Side-chain variants of a minibinder against ferredoxin:thioredoxin reductase

The starting design was a helical minibinder of 84 residues, modelled with its second and third helices lying against the target, ferredoxin:thioredoxin reductase. Structures and outcomes alike were computed, not measured, with each effect on binding judged from the predicted interface.

Target: MEMPSKESIEKMWRYAEKYAEKSGTVFHPDRSVTEAVILGLARHVDQYGRPLCPCNFYPEKNPDGTWPEGLYLPKEEEVKRRTWICACDEMQIYKYCHCLLFVTPEGLPITEYLPEDHEGRQIYGLVKDPTPGKGRALAKALEKQRATERP

Starting design: ESVLEEIRRKRRKFRRALEEFARKNGIDANPFLKFIDAKFDSLELVSGKYSEKELRALLREYMRAIRNFLFNFFGDKEFMRALQ

Predicted starting complex, target first:
Amino acid sequence: MEMPSKESIEKMWRYAEKYAEKSGTVFHPDRSVTEAVILGLARHVDQYGRPLCPCNFYPEKNPDGTWPEGLYLPKEEEVKRRTWICACDEMQIYKYCHCLLFVTPEGLPITEYLPEDHEGRQIYGLVKDPTPGKGRALAKALEKQRATERP
Amino acid sequence: ESVLEEIRRKRRKFRRALEEFARKNGIDANPFLKFIDAKFDSLELVSGKYSEKELRALLREYMRAIRNFLFNFFGDKEFMRALQ
């Protein structure tokens, strides 16, 4: 079994280090968790040219080109979109990373900004953001866009 | 069975399934065994912060995340059936 390329692994480490700093999050206290997620991202970069999240269930396309409705599209379709390309829309809106790549010092994902009915809120409970004001760039951009579009 | 006993039993099940998959396919299992162990270690580390019901939910999430990652990485459906 081939491991991901050294180039992609290094690229993902550099990106993740910069984004953790920018978002005010840290890597998991157990290095092996971070290392595995980096490997998963790097494998998707090698396969698709983009760091598709390695922790989601992506359905397979049927022979007729259809697939089950759900939260995730097949990998071939998801890589055409922004949604689950790391750092994903969920992370940039809610500061929540279910891969546990970008976490609190305790190794838990931030859930403070998630809707109360979100799976992450139900599983992890309320996990407060230790660095409010950092991160959530997409949430801020969407708020600005809505304000501009309202007369 | 206590939640901690269940956590440890599931770790053994996941490790054994990975070891067998790796043996059959000529794969070095060590990086992935470390990943499994790290996930379960981190779950045990935070276990004191959660009720038993919350820990069972966390265990289910950690197992799902491990299965998803290993499937995205290896793409083997039979292996995934061993990680239930």

From the binder's third helix, Asn68 and Asn72 hydrogen-bonded to the backbone of the target loop spanning Pro54 to Asn56. Binder Phe35, Phe69 and Phe73 rested along the target helix bearing Ala36 to Arg43, and binder Arg64 formed a salt bridge with target Glu119.

In round 1, with tyrosine in place of binder Ser42, affinity was predicted to increase. The serine, on the second helix, had only grazed target His28, whereas the tyrosine reached target Leu108, probably covering nonpolar surface beyond a small side chain's range. This variant became the parent sequence, the basis for further swaps.

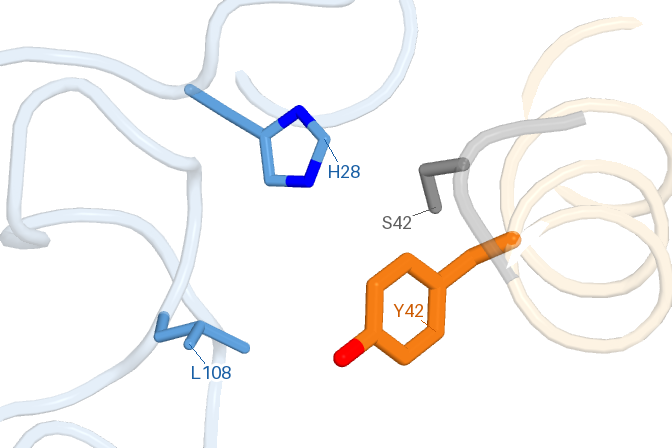
Tyrosine (orange) in place of binder Ser42 (gray), with target His28 and Leu108 (blue). Dashes in these pictures mark polar contacts in a single prediction; the description keeps to bonds found in a majority of the models.

In round 2, predicted binding with leucine in place of binder Ala38, glutamine in place of Asn72 and tyrosine in place of Phe74 worsened greatly. The variant could not be placed reliably on the target. Glutamine's extra carbon may have misaligned the amide that had bonded to the backbone of target Pro54 and Asn56, although the swaps' effects could not be separated.

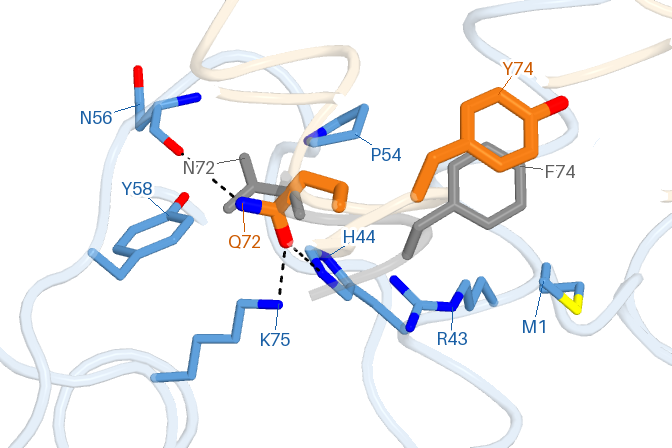
Binder swaps to Gln72 and Tyr74, with target Met1, Pro54 and Asn56.

With methionine in place of binder Phe69, histidine in place of Phe71 and phenylalanine in place of Asn72, modelled binding fell steeply in round 3. No dependable complex emerged. All three positions lay on the third helix, but the lost asparagine was a plausible cause, since a phenyl ring cannot reproduce its hydrogen bonds to the target loop.

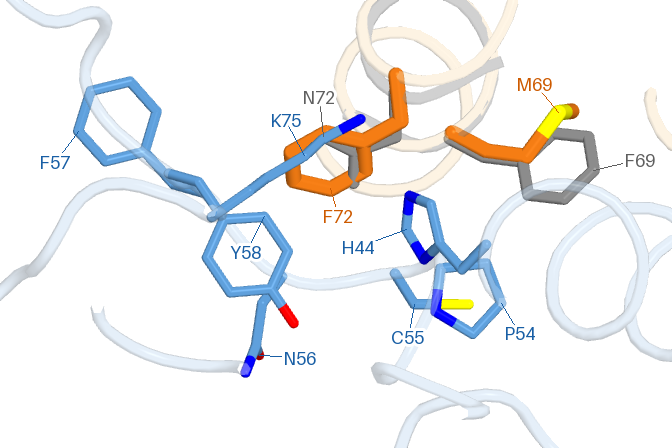
Binder swaps to Phe72 and Met69, overlaid on the parent's pose, with target His44, Pro54 and Asn56.

In the round 4 variant, with histidine in place of binder Lys34, aspartate in place of Phe73 and arginine in place of Phe74, the computed association was far weaker than the parent's. Its binding geometry was uncertain. The phenylalanines had together covered target Met1, Met3, Pro4 and Leu39, a greasy patch probably ill suited to charged groups.

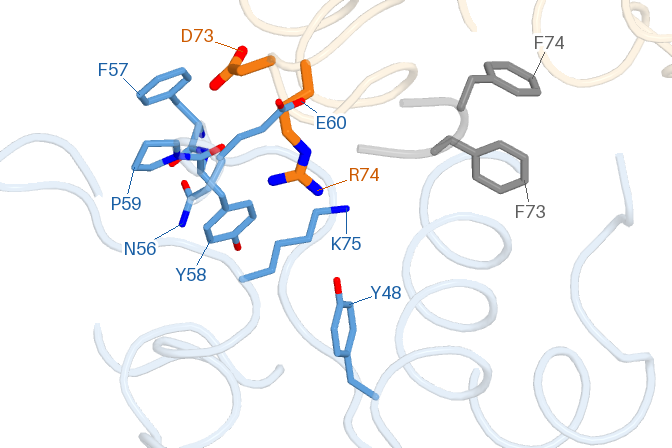
Binder swaps to Asp73 and Arg74, overlaid on the parent's pose, with target Tyr58, Glu60 and Lys75.

For round 5, our model estimated that histidine in place of binder Lys39, lysine in place of Phe71 and methionine in place of Phe73 boosted binding greatly. Binder Lys71 formed a salt bridge with target Glu60, where the ring had merely leaned on the acid. The methionine kept contact with target Pro4, Leu39 and Arg43, and the histidine only brushed target Leu100. Charge pairing was a likely contributor, though it was not tested alone. All three swaps entered the parent sequence.

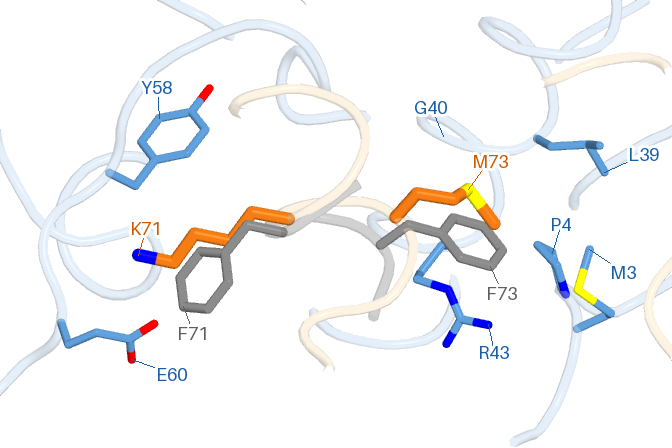
Binder swaps to Met73 and Lys71, with target Pro4, Leu39, Arg43 and Glu60.

In round 6, given tryptophan in place of both binder Ile27 and Tyr62, and isoleucine in place of Phe32, affinity was expected to decrease sharply. Binder position 32 lost its hold on target Met3, Ala36 and Leu39, while loop position 27, formerly against target Met1 and Met3, now only skimmed the first. The swaps seemed to loosen the nonpolar cluster around the target's N-terminus.

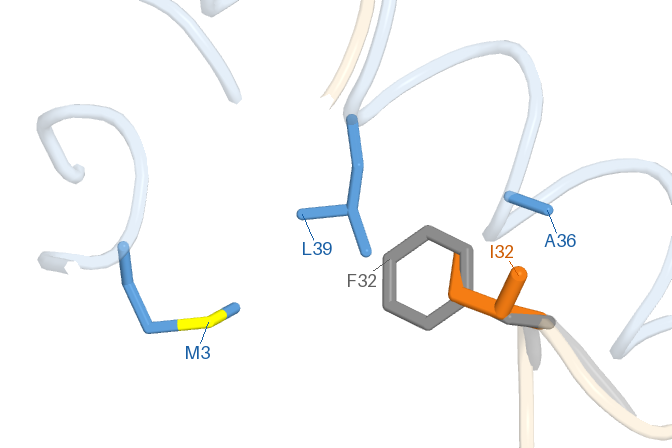
Isoleucine in place of binder Phe32, with target Met3, Ala36 and Leu39.

In round 7, predicted binding with tyrosine in place of binder Phe35, histidine in place of Tyr62 and leucine in place of Phe79 improved. The new tyrosine stayed against target Ala36 and Val37, the histidine touched target Tyr124 as well as Ile123, and the leucine made no lasting contact. Binder Tyr42 also gained a hydrogen bond to the backbone of target Ile123, suggesting a better-seated second helix. The parent sequence took on all three swaps.

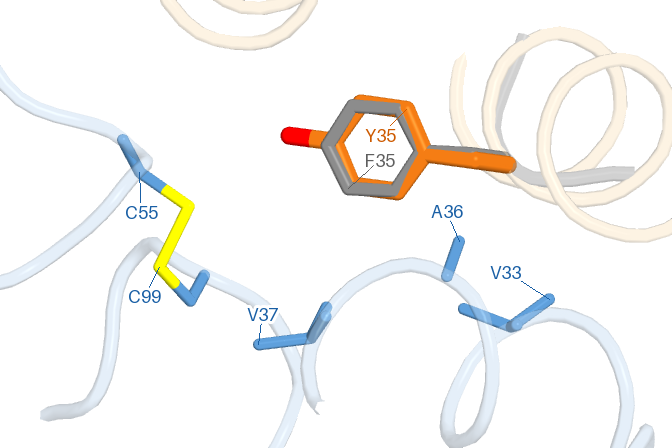
Tyrosine in place of binder Phe35, with target Val33, Ala36 and Val37.

With methionine in place of binder Tyr35, aspartate in place of Lys71 and glutamate in place of Asn72, computed binding fell heavily in round 8. No credible arrangement was found. The lysine's salt bridge was no longer possible, and the two new acids may have repelled target Glu60 and upset bonding to the neighbouring backbone.

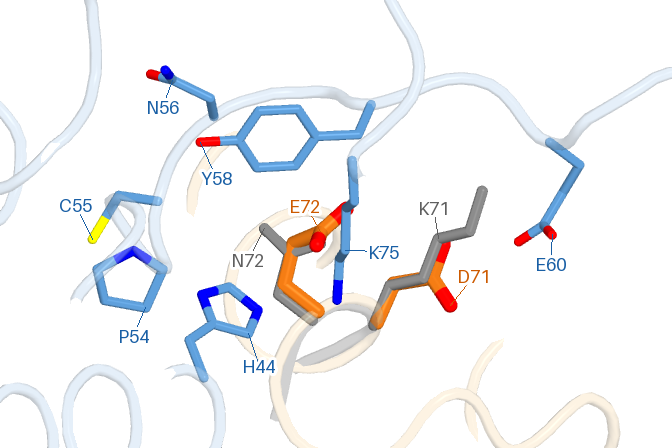
Binder swaps to Glu72 and Asp71, overlaid on the parent's pose, with target Pro54, Asn56 and Glu60.

In the round 9 variant, with leucine in place of binder Ile27, histidine in place of Lys34 and isoleucine in place of Asn68, the predicted association was about as strong as the parent's. The leucine retained target Met1 and Met3, and the isoleucine lay along target Cys55, Asn56 and Phe57. A hydrogen bond from the histidine to target Asp30 perhaps offset the loss of binder Arg64's salt bridge. The swaps were not kept.

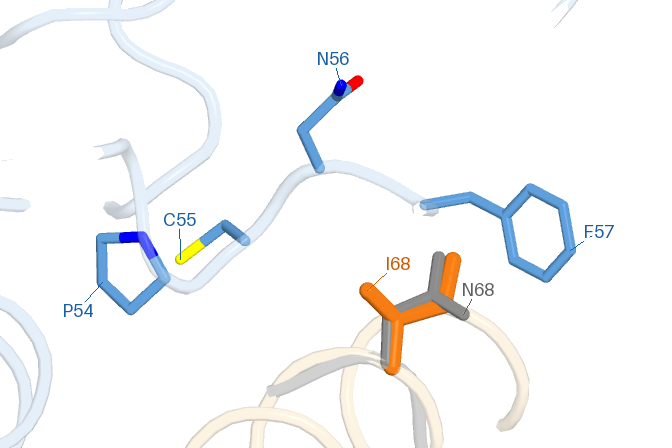
Isoleucine in place of binder Asn68, with target Cys55, Asn56 and Phe57.

For round 10, our model estimated that isoleucine in place of binder Leu58, methionine in place of Phe69 and phenylalanine in place of Met73 left binding essentially unchanged. The isoleucine still met target Ile123, the methionine target Val37 and Pro54, and the phenylalanine target Pro4, Leu39 and Arg43. These nonpolar exchanges apparently preserved enough of the fit. The parent sequence stood.

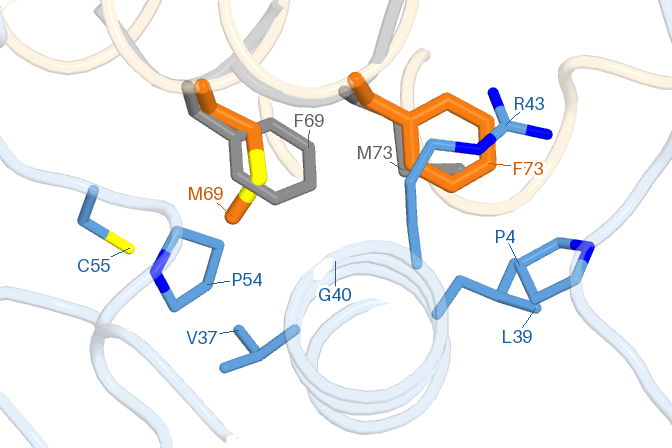
Binder swaps to Phe73 and Met69, with target Pro4, Val37, Leu39 and Pro54.

In round 11, given glutamate in place of both binder Asn25 and Met73, and arginine in place of Lys71, affinity was predicted to decrease. Binder Glu73 gained a salt bridge with target Arg43 but left target Pro4 and Leu39. Binder Arg71, though still positive, did not pair with target Glu60, and binder Glu25 scarcely reached target Met1. The new charge pair seemingly could not repay these losses.

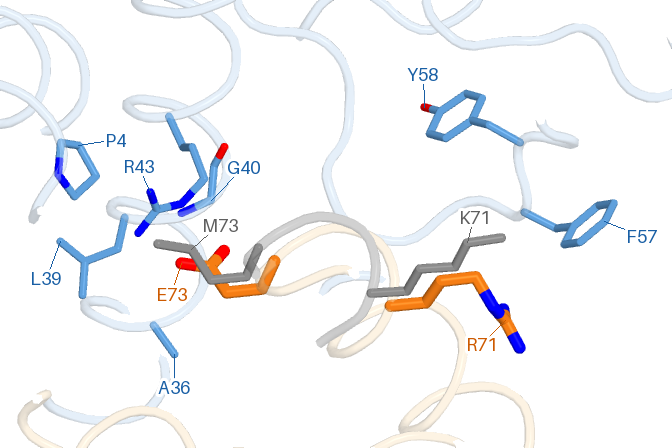
Binder swaps to Glu73 and Arg71, with target Pro4, Leu39, Arg43 and Phe57.

In round 12, modelled binding with methionine in place of binder Pro31 worsened greatly. The methionine kept the proline's contacts with target Glu35, Ala36 and Leu39 and added target Ser32, yet binder Asn30 and Tyr42 lost their hydrogen bonds to the target. A compact, rigid proline near the start of the second helix may have helped position that whole helix.

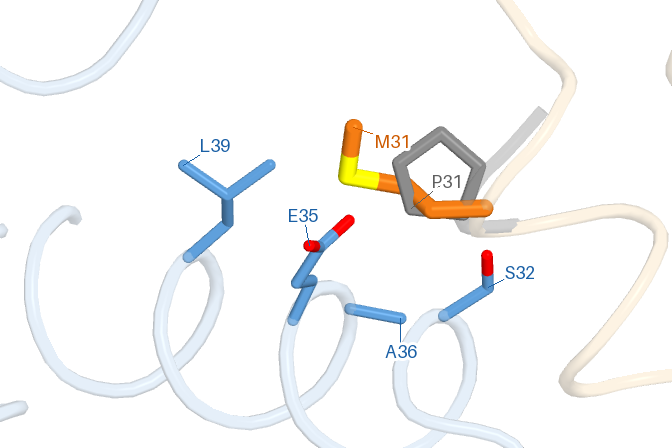
Methionine in place of binder Pro31, with target Ser32, Glu35, Ala36 and Leu39.

With asparagine in place of binder Leu58, predicted binding stayed about level in round 13. The leucine's contact with target Ile123 dwindled to a glancing one, suggesting that this third-helix position contributed little. The swap was not retained.

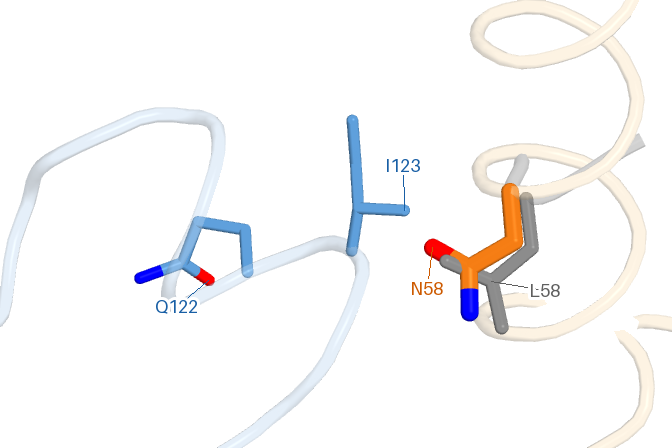
Asparagine in place of binder Leu58, with target Gln122 and Ile123.

In the round 14 variant, with tyrosine in place of binder Leu58, arginine in place of Asn68 and leucine in place of Asn72, the computed association was far weaker than the parent's. The binder's placement was unresolved. Leucine resembles asparagine in size but lacks the amide that bonded to the target loop, a likely cause, although the two bulkier substitutions could also have interfered.

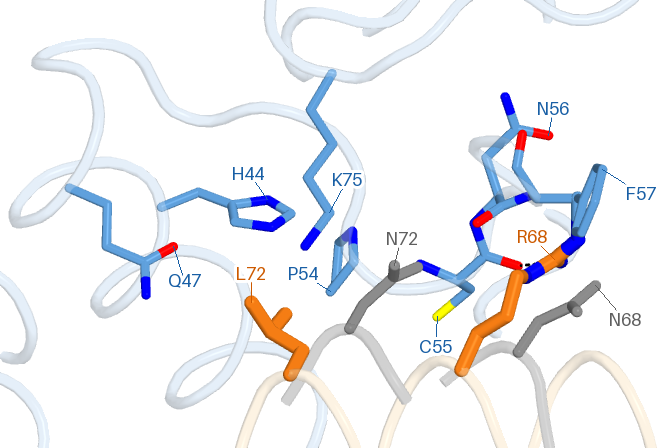
Binder swaps to Leu72 and Arg68, with target Pro54, Asn56 and Phe57.

For round 15, our model estimated that methionine in place of binder Pro31 and phenylalanine in place of both Tyr35 and Asn72 diminished binding severely. No trustworthy complex was obtained. The proline swap had been costly alone, and removing the amide facing target Pro54 and Asn56 probably added to the damage.

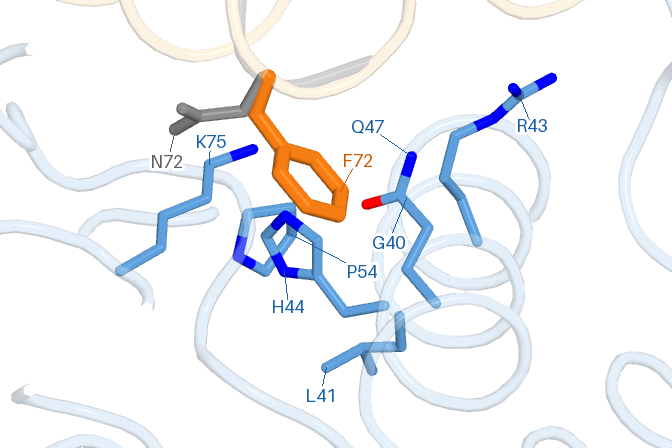
Phenylalanine in place of binder Asn72, overlaid on the parent's pose, with target His44, Pro54 and Lys75.

In round 16, with arginine in place of binder Phe69, affinity was expected to decrease drastically. The variant had no convincing position on the target. The ring had nestled among target Ala36, Val37 and Pro54, where a charged group would presumably lose its surrounding water without gaining a partner.

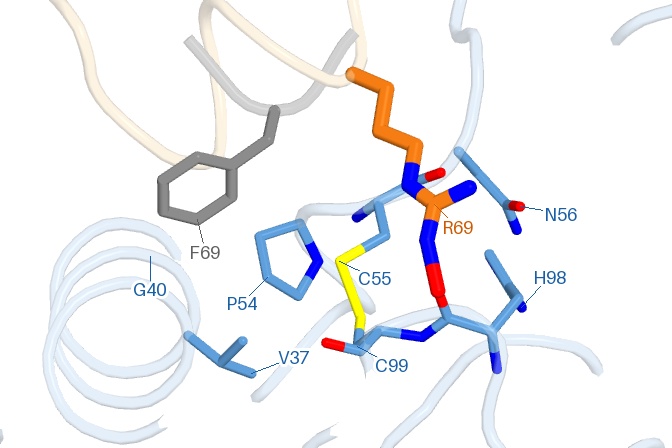
Arginine in place of binder Phe69, with target Val37, Gly40 and Pro54.

The best design overall was the round 7 variant, carrying Tyr35, His39, Tyr42, His62, Lys71, Met73 and Leu79. Its interface was modelled with confidence, and its predicted binding far exceeded that of the starting design.

Final design: ESVLEEIRRKRRKFRRALEEFARKNGIDANPFLKYIDAHFDYLELVSGKYSEKELRALLREHMRAIRNFLKNMFGDKELMRALQ

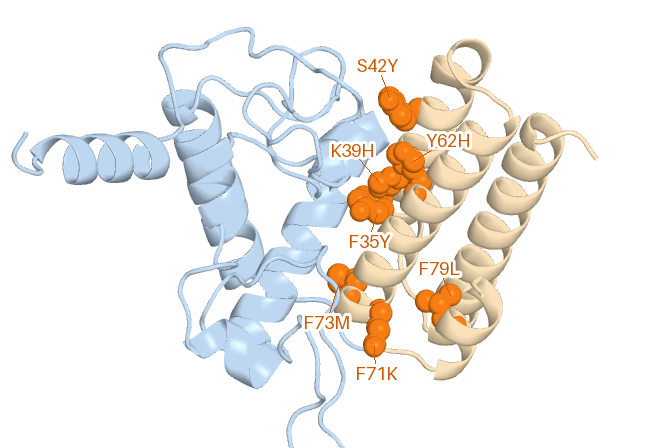
The final complex, with the target pale blue, the binder pale orange and side chains differing from the start as orange spheres.

Overall, the predictions favored a binder that combined nonpolar packing with a few well-placed polar groups. They favored keeping binder Asn72 against the backbone of target Pro54 and Asn56: every variant lacking it fared far worse, though each also carried other swaps. Binder positions 69 and 73 suited phenylalanine or methionine, and the second helix did best with Pro31 and with Tyr42 reaching target Leu108. Combined swaps further supported binder Lys71 opposite target Glu60, and binder Phe32 with an aliphatic residue at position 27 beside the target's N-terminal methionines. Binder positions 58 and 68 appeared more forgiving. The predictions argued against charge at positions 69 and 73, even where a salt bridge could form, and against giving up Pro31 or the amide of Asn72.